# Shaping a nanobody around the loops of a DUF4352 protein

A loop tyrosine, the first of an adjacent pair, marked the binding site on the target, a DUF4352 domain-containing protein from Amycolatopsis.

Target sequence: MARQSVDTQQVTLTGTDAGGTSPTAEGDIVDTGGTVFLLVSNTGASPATVTVQSQATYYGLDVEDLAVSVPAGATRAIGPLITEPFGFPASDANYKRAFVDYTGTVADLKRSVLSLT

Starting nanobody: QVQLQESGGGLVQAGGSLRLSCAASGTILSIYNTGWYRQAPGKERELVAGILWFGGKNYADSVKGRFTISRDNAKNTVYLQMNSLKPEDTAVYYCAVDLSEGYYDSGGYLYWGQGTQVTVSS

The predicted pose of the binder on its target:
């Protein structure tokens, strides 16, 4: 089973279609950066959780993942997905990319990865 | 000038709860890493819980499931909710903000509050 690599869409003056596509239970691999964010909408009847995995430690202790609830019928913009806490290190094949996990009814979710630059 | 004012310490019986507050002025806590540390007599100061600029949290194993760190950005205040307290939690608790140039594990410039005593009787 494999995570889905999700392309980053640029936000432009002509408008960007940010309607997104549904994730899968395997989750996503996304770009990180100071202008990168995740847009998630939930059209289902139950809340979902979007989790951006942390790769950070602080004073030798693992930093908890970033977990964001997306209530039924809601949309959330999650970011910026700063590389330092969320991106994998240079020793990893996913260098500067982050893992995103979804719980709930993933077919009811739509997500996009967006950047202002 | 950065100032950190801790409050909420005191004497509590084992199994009880306390909520510590760390109100800051002269800096904005939400752009730095902030932690609660404790020091028992004869021991080194240890990180109990941290909250990073992006909202990520970490906890010492000895307090996981019992302590919760949080931040109120509008009040520029970091809290430590301490539940199910044990006598071994007895210590002076310090708030510190990491004013280092990095956003995590930089180790450079911790600015400390004055501390608040927590005493847990059996």
């Amino acid at each position: 089973m494999a995570r889905q690599s999700v392309d980053t869409q640029q936000v432009t003056l002509t408008g960007t279609d940010a309607g997104g596509t549904s994730p899968t239970a395997e989750g996503d691999i996304v770009d990180t950066g100071g202008t990168v964010f995740l847009l998630v909408s939930n059209t289902g009847a139950s809340p979902a959780t979007v989790t951006v995995q942390s790769q950070a430690t602080y004073y030798g202790l693992d930093v908890e993942d970033l977990a964001v609830s997306v209530p039924a019928g809601a949309t959330r913009a999650i970011g910026p997905l700063i590389t330092e806490p969320f991106g994998f290190p240079a020793s990893d094949a996913n260098y500067k990319r982050a893992f995103v996990d979804y719980t709930g009814t993933v077919a009811d979710l739509k997500r996009s990865v967006l950047s202002l630059t | 000038q950065v100032q950190l004012q801790e409050s909420g310490g005191g004497l509590v019986q084992a199994g009880g709860s306390l909520r510590l507050s760390c109100a800051a002025s002269g800096t904005i806590l939400s752009i730095y890493n902030t932690g609660w540390y404790r020091q028992a007599p004869g021991k080194e100061r240890e990180l109990v819980a941290g909250i990073l600029w992006f909202g990520g949290k970490n906890y010492a194993d000895s307090v996981k499931g019992r302590f919760t760190i949080s931040r109120d950005n509008a009040k520029n205040t970091v809290y430590l909710q301490m539940n199910s307290l044990k006598p071994e939690d007895t210590a002076v608790y310090y708030c510190a903000v990491d004013l280092s140039e990095g956003y995590y594990d930089s180790g450079g410039y911790l600015y400390w509050g004055q501390g608040t005593q927590v005493t847990v009787s059996s």

Structures and outcomes alike were computed, not measured, with each change judged from its predicted interface. Numbering runs sequentially along each chain and follows no antibody scheme.

That tyrosine, Tyr58, shared a target loop with Tyr59, Leu61, Val63 and Glu64. Leu66 lay on a strand, and a second loop supplied Ile82, Glu84, Pro85 and Phe86. Each candidate was built from and compared with the reference, the best design up to that point.

## Tyr59 to Leu

The binder's own Tyr59, in CDR2, rested against target Glu64. Upon its change to Leu, the complex was predicted to form less readily. No reliable pose emerged, so a supporting role for the ring could only be inferred. The starting design remained the reference.

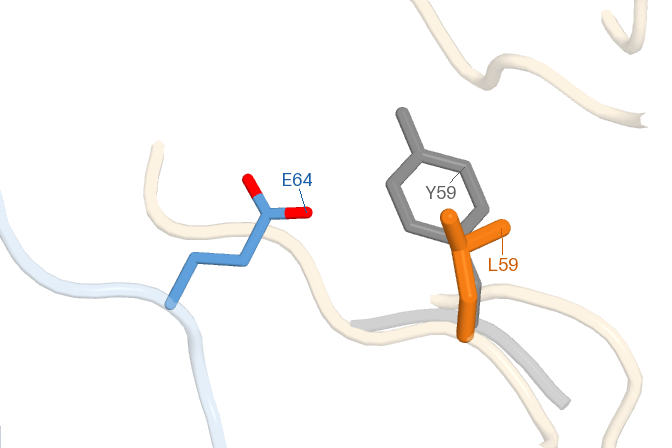
Binder Tyr59 to Leu, with the old side chain in gray, the new one in orange and target Glu64 in blue. Throughout, dashed lines are the polar contacts of just the one model drawn; the text goes by what most predictions agree on, which may be fewer bonds.

## Asn33 to Arg

Binder Asn33, in CDR1, lay against target Tyr58. With Arg installed, the candidate was modelled as a far inferior binder and was dropped. Its placement was uncertain, but a long, charged side chain may not have fitted beside the ring.

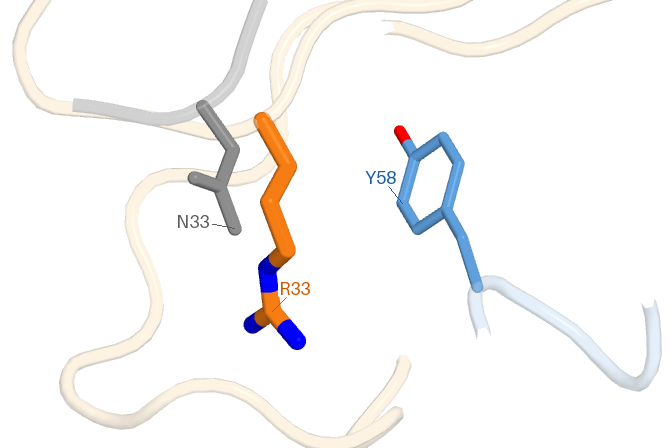
Binder Asn33 to Arg beside target Tyr58.

## Phe54 to Leu and Lys57 to Asp

In CDR2, binder Phe54 touched target Pro85 and Phe86, while binder Lys57 shared a backbone hydrogen bond with target Glu64. Where they became Leu and Asp, predicted affinity fell sharply. The rejected candidate found no convincing pose. Losing the ring or bringing a negative charge near the glutamate could each have hurt.

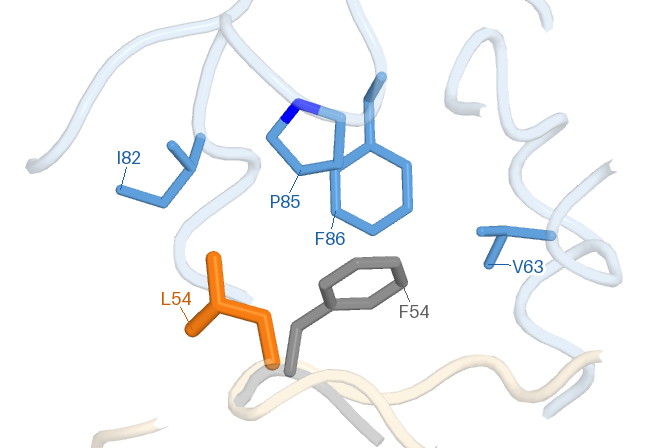
Binder Phe54 to Leu, overlaid on the earlier pose, with target Val63, Ile82, Pro85 and Phe86.

## Gly56 to Leu

Binder Gly56, in CDR2, only grazed target Val63. Were it changed to Leu, recognition of the target was expected to improve greatly, and this candidate became the reference.

The leucine nestled against target Val63, Glu64, Leu66 and Phe86, probably burying a largely hydrophobic patch that glycine, lacking a side chain, had left uncovered. Target Glu64 also lost contact with binder Tyr59 while gaining packing and further hydrogen bonding with binder Lys57.

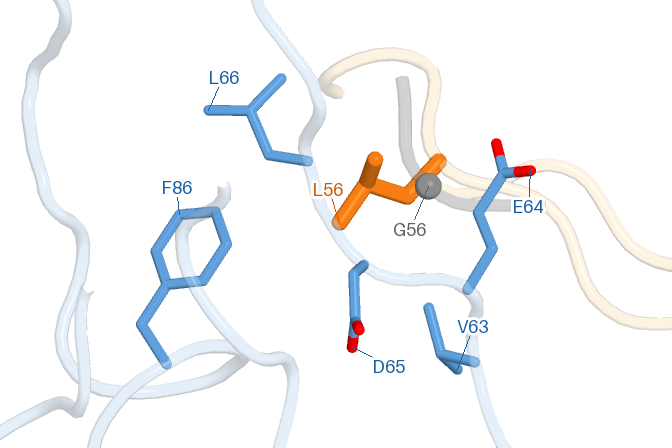
Binder Gly56 to Leu among target Val63, Glu64, Leu66 and Phe86.

## Gly102 to Phe

Binder Gly102, in CDR3, brushed target Glu84. Upon its change to Phe, the modelled complex formed about as readily. The ring made no lasting target contact, which may explain why the added bulk brought nothing. The change was not kept.

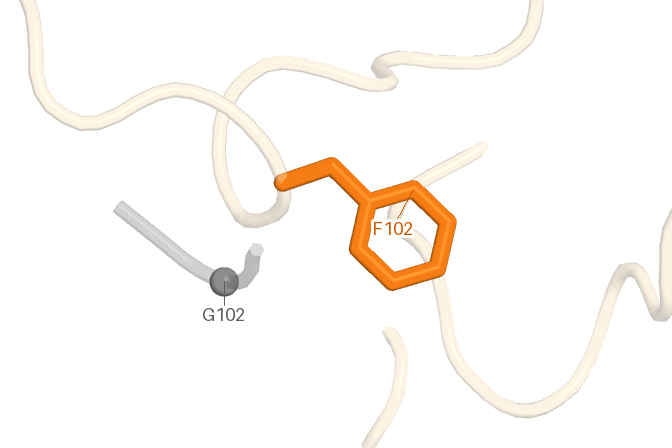
Binder Gly102 to Phe, with the old binder overlaid on the new pose and no target residue near enough to draw.

## Phe54 to Met and Leu56 to Ile

Binder Phe54 now touched target Pro85, and binder Leu56 covered its patch. With Met and Ile installed in their places, the candidate was predicted to be a much poorer binder and was discarded.

Met still met the proline, while Ile traded target Leu66 for Pro85. Target Glu64 lost its added contacts with binder Lys57 and returned to binder Tyr59. Both replacements were hydrophobic, suggesting that shape mattered, though neither could be blamed alone.

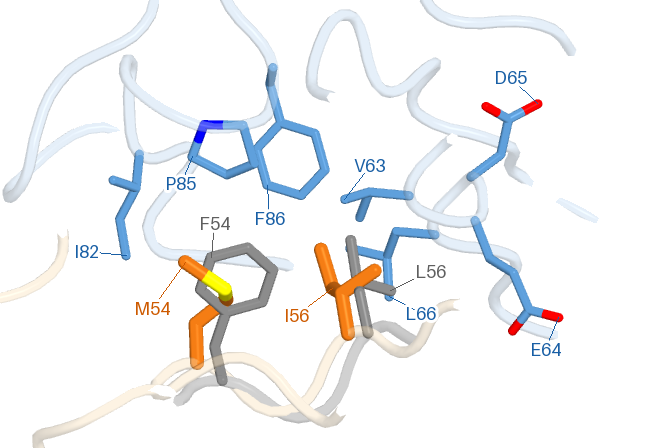
Binder Phe54 to Met and Leu56 to Ile near target Val63, Leu66, Pro85 and Phe86.

## Leu52 to Ile and Leu56 to Pro

Binder Leu52, also in CDR2, touched target Val63, part of the patch under binder Leu56. Where they became Ile and Pro, computed affinity dropped steeply, and the reference stood. No dependable pose was found. Proline restricts the backbone and may have distorted the loop, although the isoleucine could also have contributed.

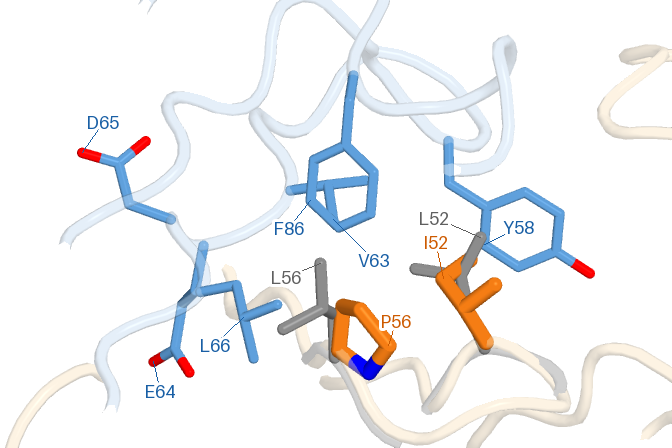
Binder Leu52 to Ile and Leu56 to Pro near target Tyr58, Val63, Leu66 and Phe86.

## Leu56 to Gly and Lys57 to Thr

Binder Leu56 filled the patch, and its neighbour Lys57 held target Glu64. Were they changed to Gly and Thr, recognition was expected to deteriorate badly, so neither change was adopted. The binder could not be placed reliably. Removing the leucine probably undid its earlier benefit, while threonine's share remained unknown.

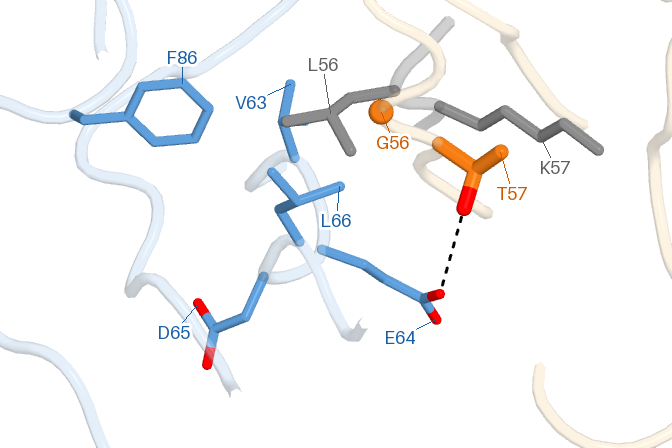
Binder Leu56 to Gly and Lys57 to Thr near target Val63, Glu64, Leu66 and Phe86.

## Asn33 to Asp

Binder Asn33 still leaned on target Tyr58. Upon its change to Asp, the complex was computed to form less readily, and Asn stayed. The similarly sized Asp kept the contact, but binder Asp98 moved its hydrogen bond from target Tyr58 to Tyr59, and binder Asn58 now pressed on target Tyr58. The added charge may have unsettled this polar arrangement.

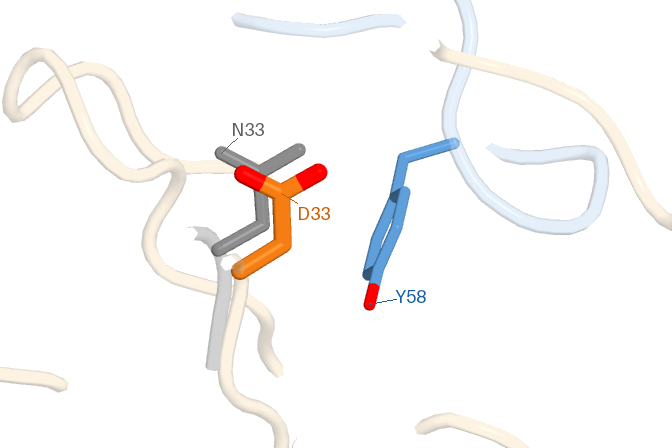
Binder Asn33 to Asp beside target Tyr58.

## Asn33 to Leu

The same binder asparagine, against target Tyr58, next became Leu. With this change installed, the modelled binder was far inferior and was set aside. It settled into no clear pose. Together, Arg, Asp and Leu suggested that this position suited a compact, polar, uncharged side chain.

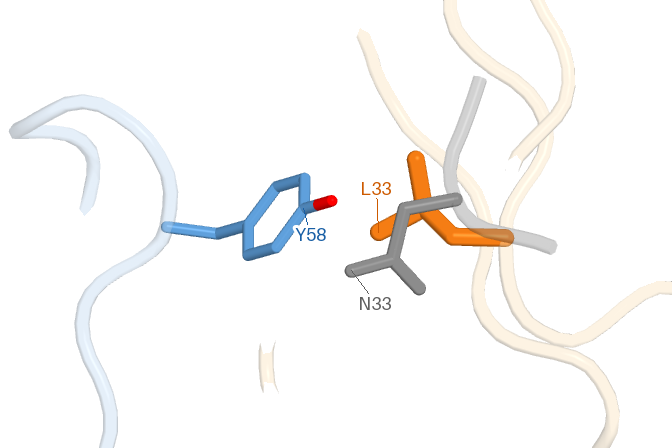
Binder Asn33 to Leu beside target Tyr58.

## Trp53 to Asn

Binder Trp53, in CDR2, rested on target Ile82. Where it became Asn, predicted affinity declined, so Trp was retained. Asn kept no steady hold on the target, probably being too short and polar to cover the isoleucine.

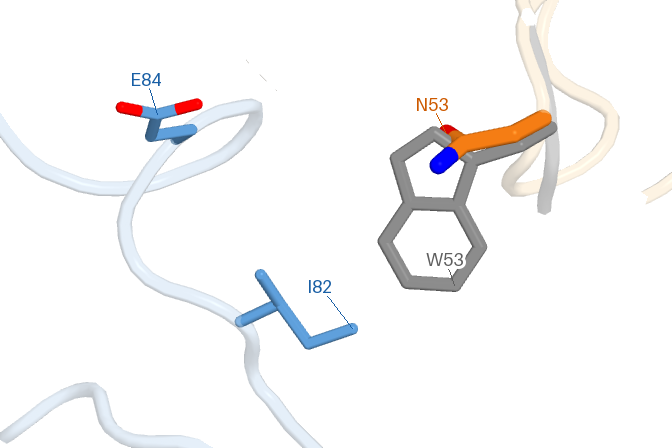
Binder Trp53 to Asn near target Ile82 and Glu84.

## Leu56 to Ile and Tyr59 to Pro

Binder Leu56 occupied its patch, while binder Tyr59 now only skimmed target Leu61. Were they changed to Ile and Pro, recognition was expected to deteriorate, and the reference held.

Ile reached the same partners as Leu, Pro met target Glu64, and binder Ala60 reached target Leu61. However, binder Lys57 lost its added hold on target Glu64, and binder Tyr37 left target Tyr59. Lys57 had loosened in both Ile56 candidates, hinting that branching near the backbone disturbed it.

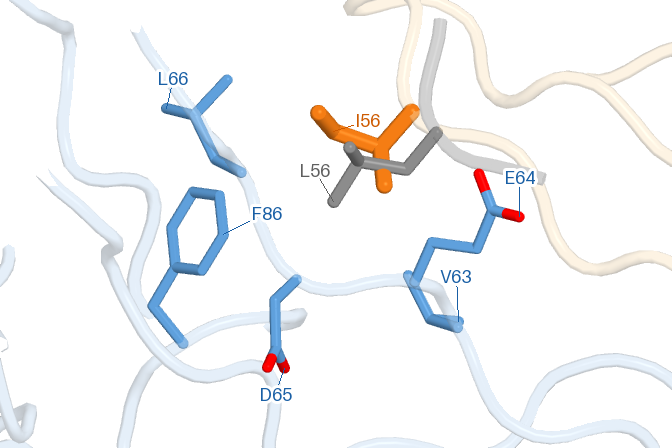
Binder Leu56 to Ile among target Val63, Glu64, Leu66 and Phe86.

## Phe54 to Tyr and Tyr59 to Leu

Binder Phe54 sat on target Pro85, and binder Tyr59 scarcely reached target Leu61. Upon their change to Tyr and Leu, the complex was predicted to form more readily, and both entered the reference.

The new tyrosine kept target Pro85 and added Glu84, perhaps because its hydroxyl suited that polar neighbour. Leu59 remained marginal. It had hurt in the starting design, but this binder position had since lost its contact with target Glu64. Neither change was tested alone here.

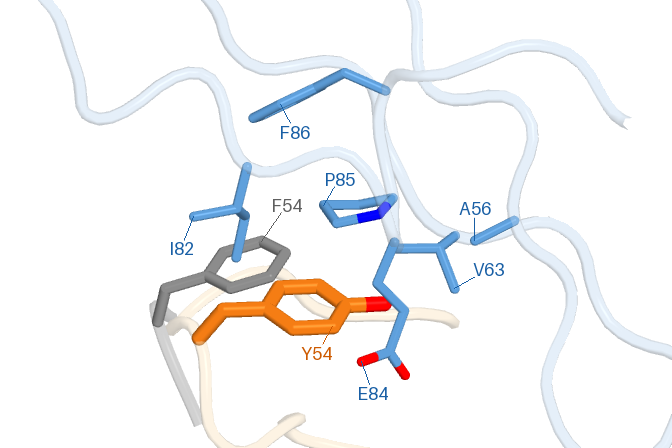
Binder Phe54 to Tyr near target Ile82, Glu84, Pro85 and Phe86.

## Tyr54 to His

Binder Tyr54 spanned target Glu84 and Pro85. With His installed, the candidate was computed to be a far weaker binder and was rejected. His touched target Ile82 and Pro85 but not Glu84, so the smaller ring may have lacked reach. Binder Leu56 also gained target Pro85, while binder Asn58 lost target Val63.

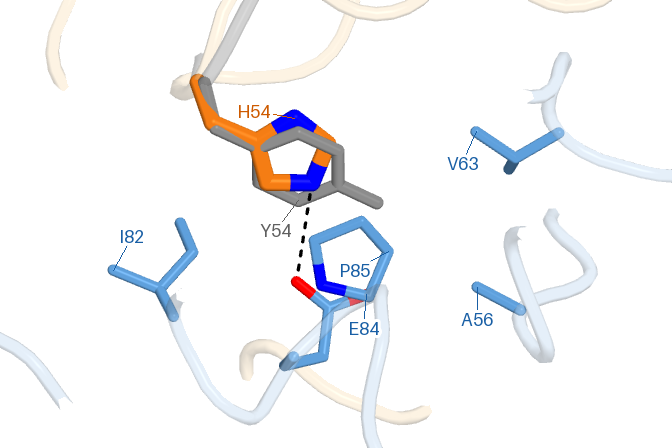
Binder Tyr54 to His near target Ile82, Glu84 and Pro85.

## Leu56 to His and Lys57 to His

Binder Leu56 lay in the hydrophobic patch, with binder Lys57 alongside target Glu64. Where both became His, modelled affinity plunged, and the reference stayed. No trustworthy pose resulted. A polar ring plausibly suited the patch poorly, but the two effects could not be separated.

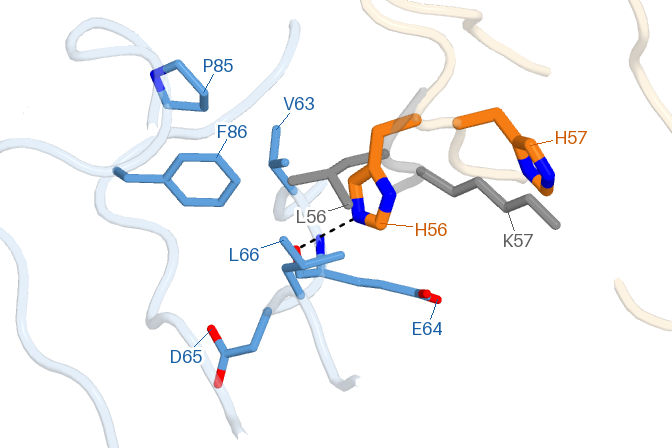
Binder Leu56 to His and Lys57 to His near target Val63, Glu64, Leu66 and Phe86.

## Tyr54 to Phe and Leu110 to Glu

Binder Tyr54 touched target Glu84 and Pro85, and Leu110, in CDR3, lay against target Tyr59. Were they changed to Phe and Glu, recognition was expected to worsen greatly, so both were left behind.

Phe kept only the proline. Glu hydrogen-bonded to target Tyr59, but binder Asp98 lost its bond to target Tyr58. The new bond apparently did not repay the combined losses.

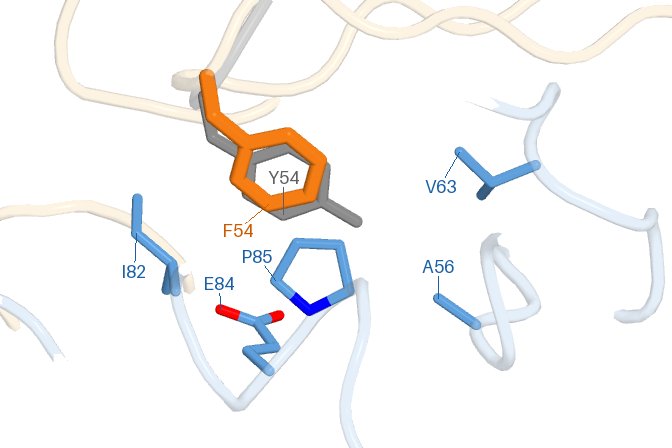
Binder Tyr54 to Phe near target Ile82, Glu84 and Pro85.

## Tyr54 to Val

Binder Tyr54, still across target Glu84 and Pro85, next became Val. Upon this change, the modelled complex formed far less readily, and Tyr was kept. Val touched only target Ile82, probably being too short to replace the ring. Binder Tyr104 picked up target Glu84, while binder Tyr37 lost target Tyr59.

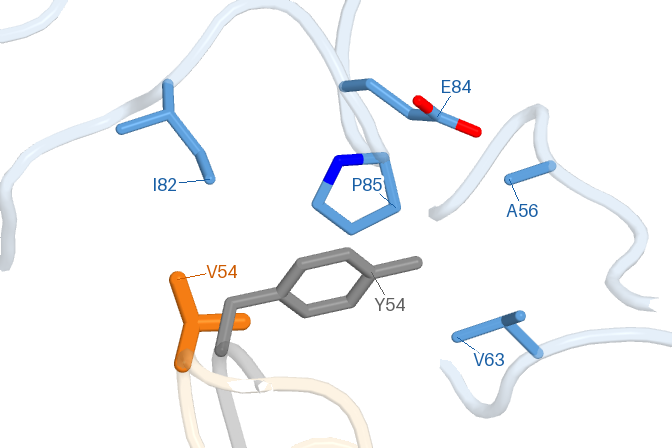
Binder Tyr54 to Val near target Ile82, Glu84 and Pro85.

## Leu56 to Ser

Binder Leu56 contacted target Val63, Glu64, Leu66 and Phe86. With Ser installed, the candidate was predicted to bind far worse and went no further. Although its pose was unresolved, this single change supported the inference that the patch needed hydrophobic bulk.

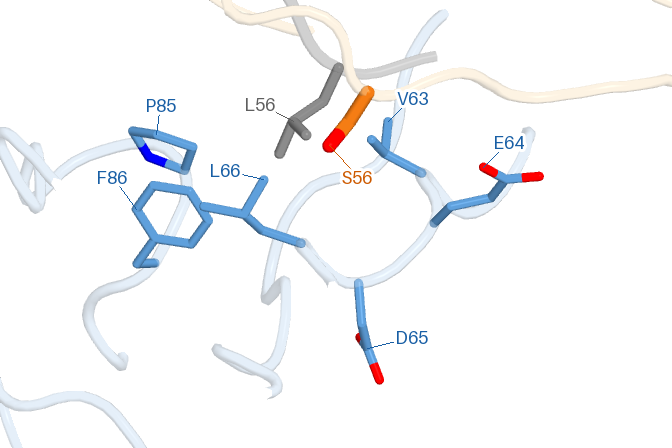
Binder Leu56 to Ser among target Val63, Glu64, Leu66 and Phe86.

## Asn58 to Ala

Binder Asn58, in CDR2, hydrogen-bonded to the backbone of target Tyr58 and Leu61 and touched Leu61 and Val63. Where it became Ala, predicted affinity climbed, giving a new reference.

Ala kept the packing without those bonds. Binder Ala60 reached target Leu61, and target Tyr59 gained a hydrogen bond from binder Asp98 while losing binder Tyr37. Burying an amide means stripping away its water, a cost that the asparagine's bonds may not have covered.

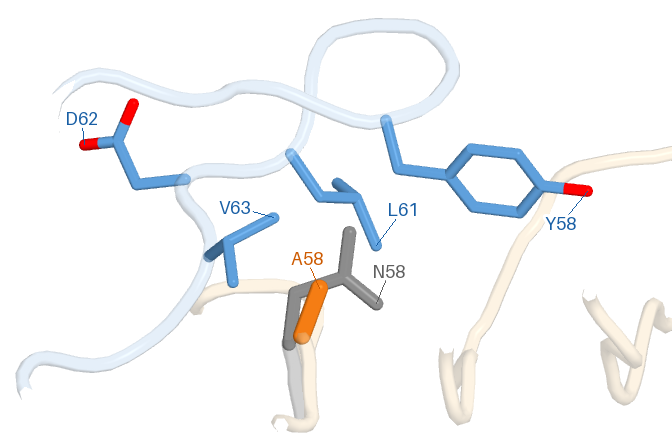
Binder Asn58 to Ala near target Tyr58, Leu61, Asp62 and Val63.

## What this target wants from a binder

The best design carried Phe54 to Tyr, Gly56 to Leu, Asn58 to Ala and Tyr59 to Leu. It was predicted to bind far better than the start, with a confidently modelled interface.

Final sequence: QVQLQESGGGLVQAGGSLRLSCAASGTILSIYNTGWYRQAPGKERELVAGILWYGLKALADSVKGRFTISRDNAKNTVYLQMNSLKPEDTAVYYCAVDLSEGYYDSGGYLYWGQGTQVTVSS

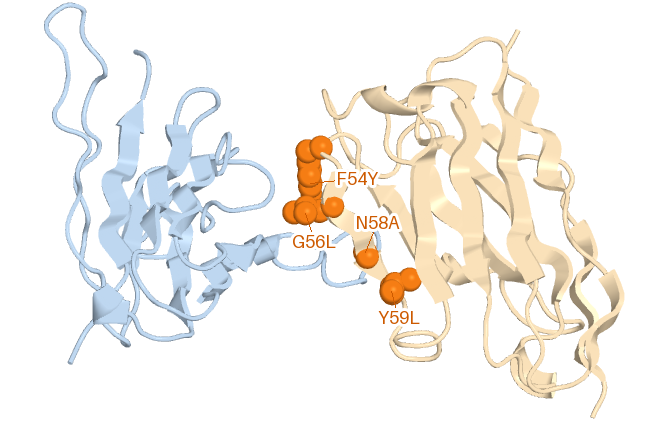
The whole final complex, with the target in pale blue, the binder in pale orange and the changed side chains as orange spheres.

The predictions favored an interface carried largely by CDR2. They preferred leucine at binder position 56, over target Val63, Leu66 and Phe86, and large aromatics at binder positions 53 and 54, with Trp on target Ile82 and Tyr across Glu84 and Pro85. Small, nonpolar Ala suited binder position 58, beside the backbone pairing of Lys57 with target Glu64. Around the target's tyrosine pair, they favored neutral Asn33 on the binder, with Leu47, Leu52 and Leu110 supplying packing and Asp98 hydrogen bonds.

They argued against charged or hydrophobic replacements at binder position 33, smaller side chains at 53 and 54, and Gly or Ser at 56. Ile, Pro or His at 56, replacements of Lys57, and Glu at 110 also fared poorly, but only alongside other changes, so those warnings were less certain.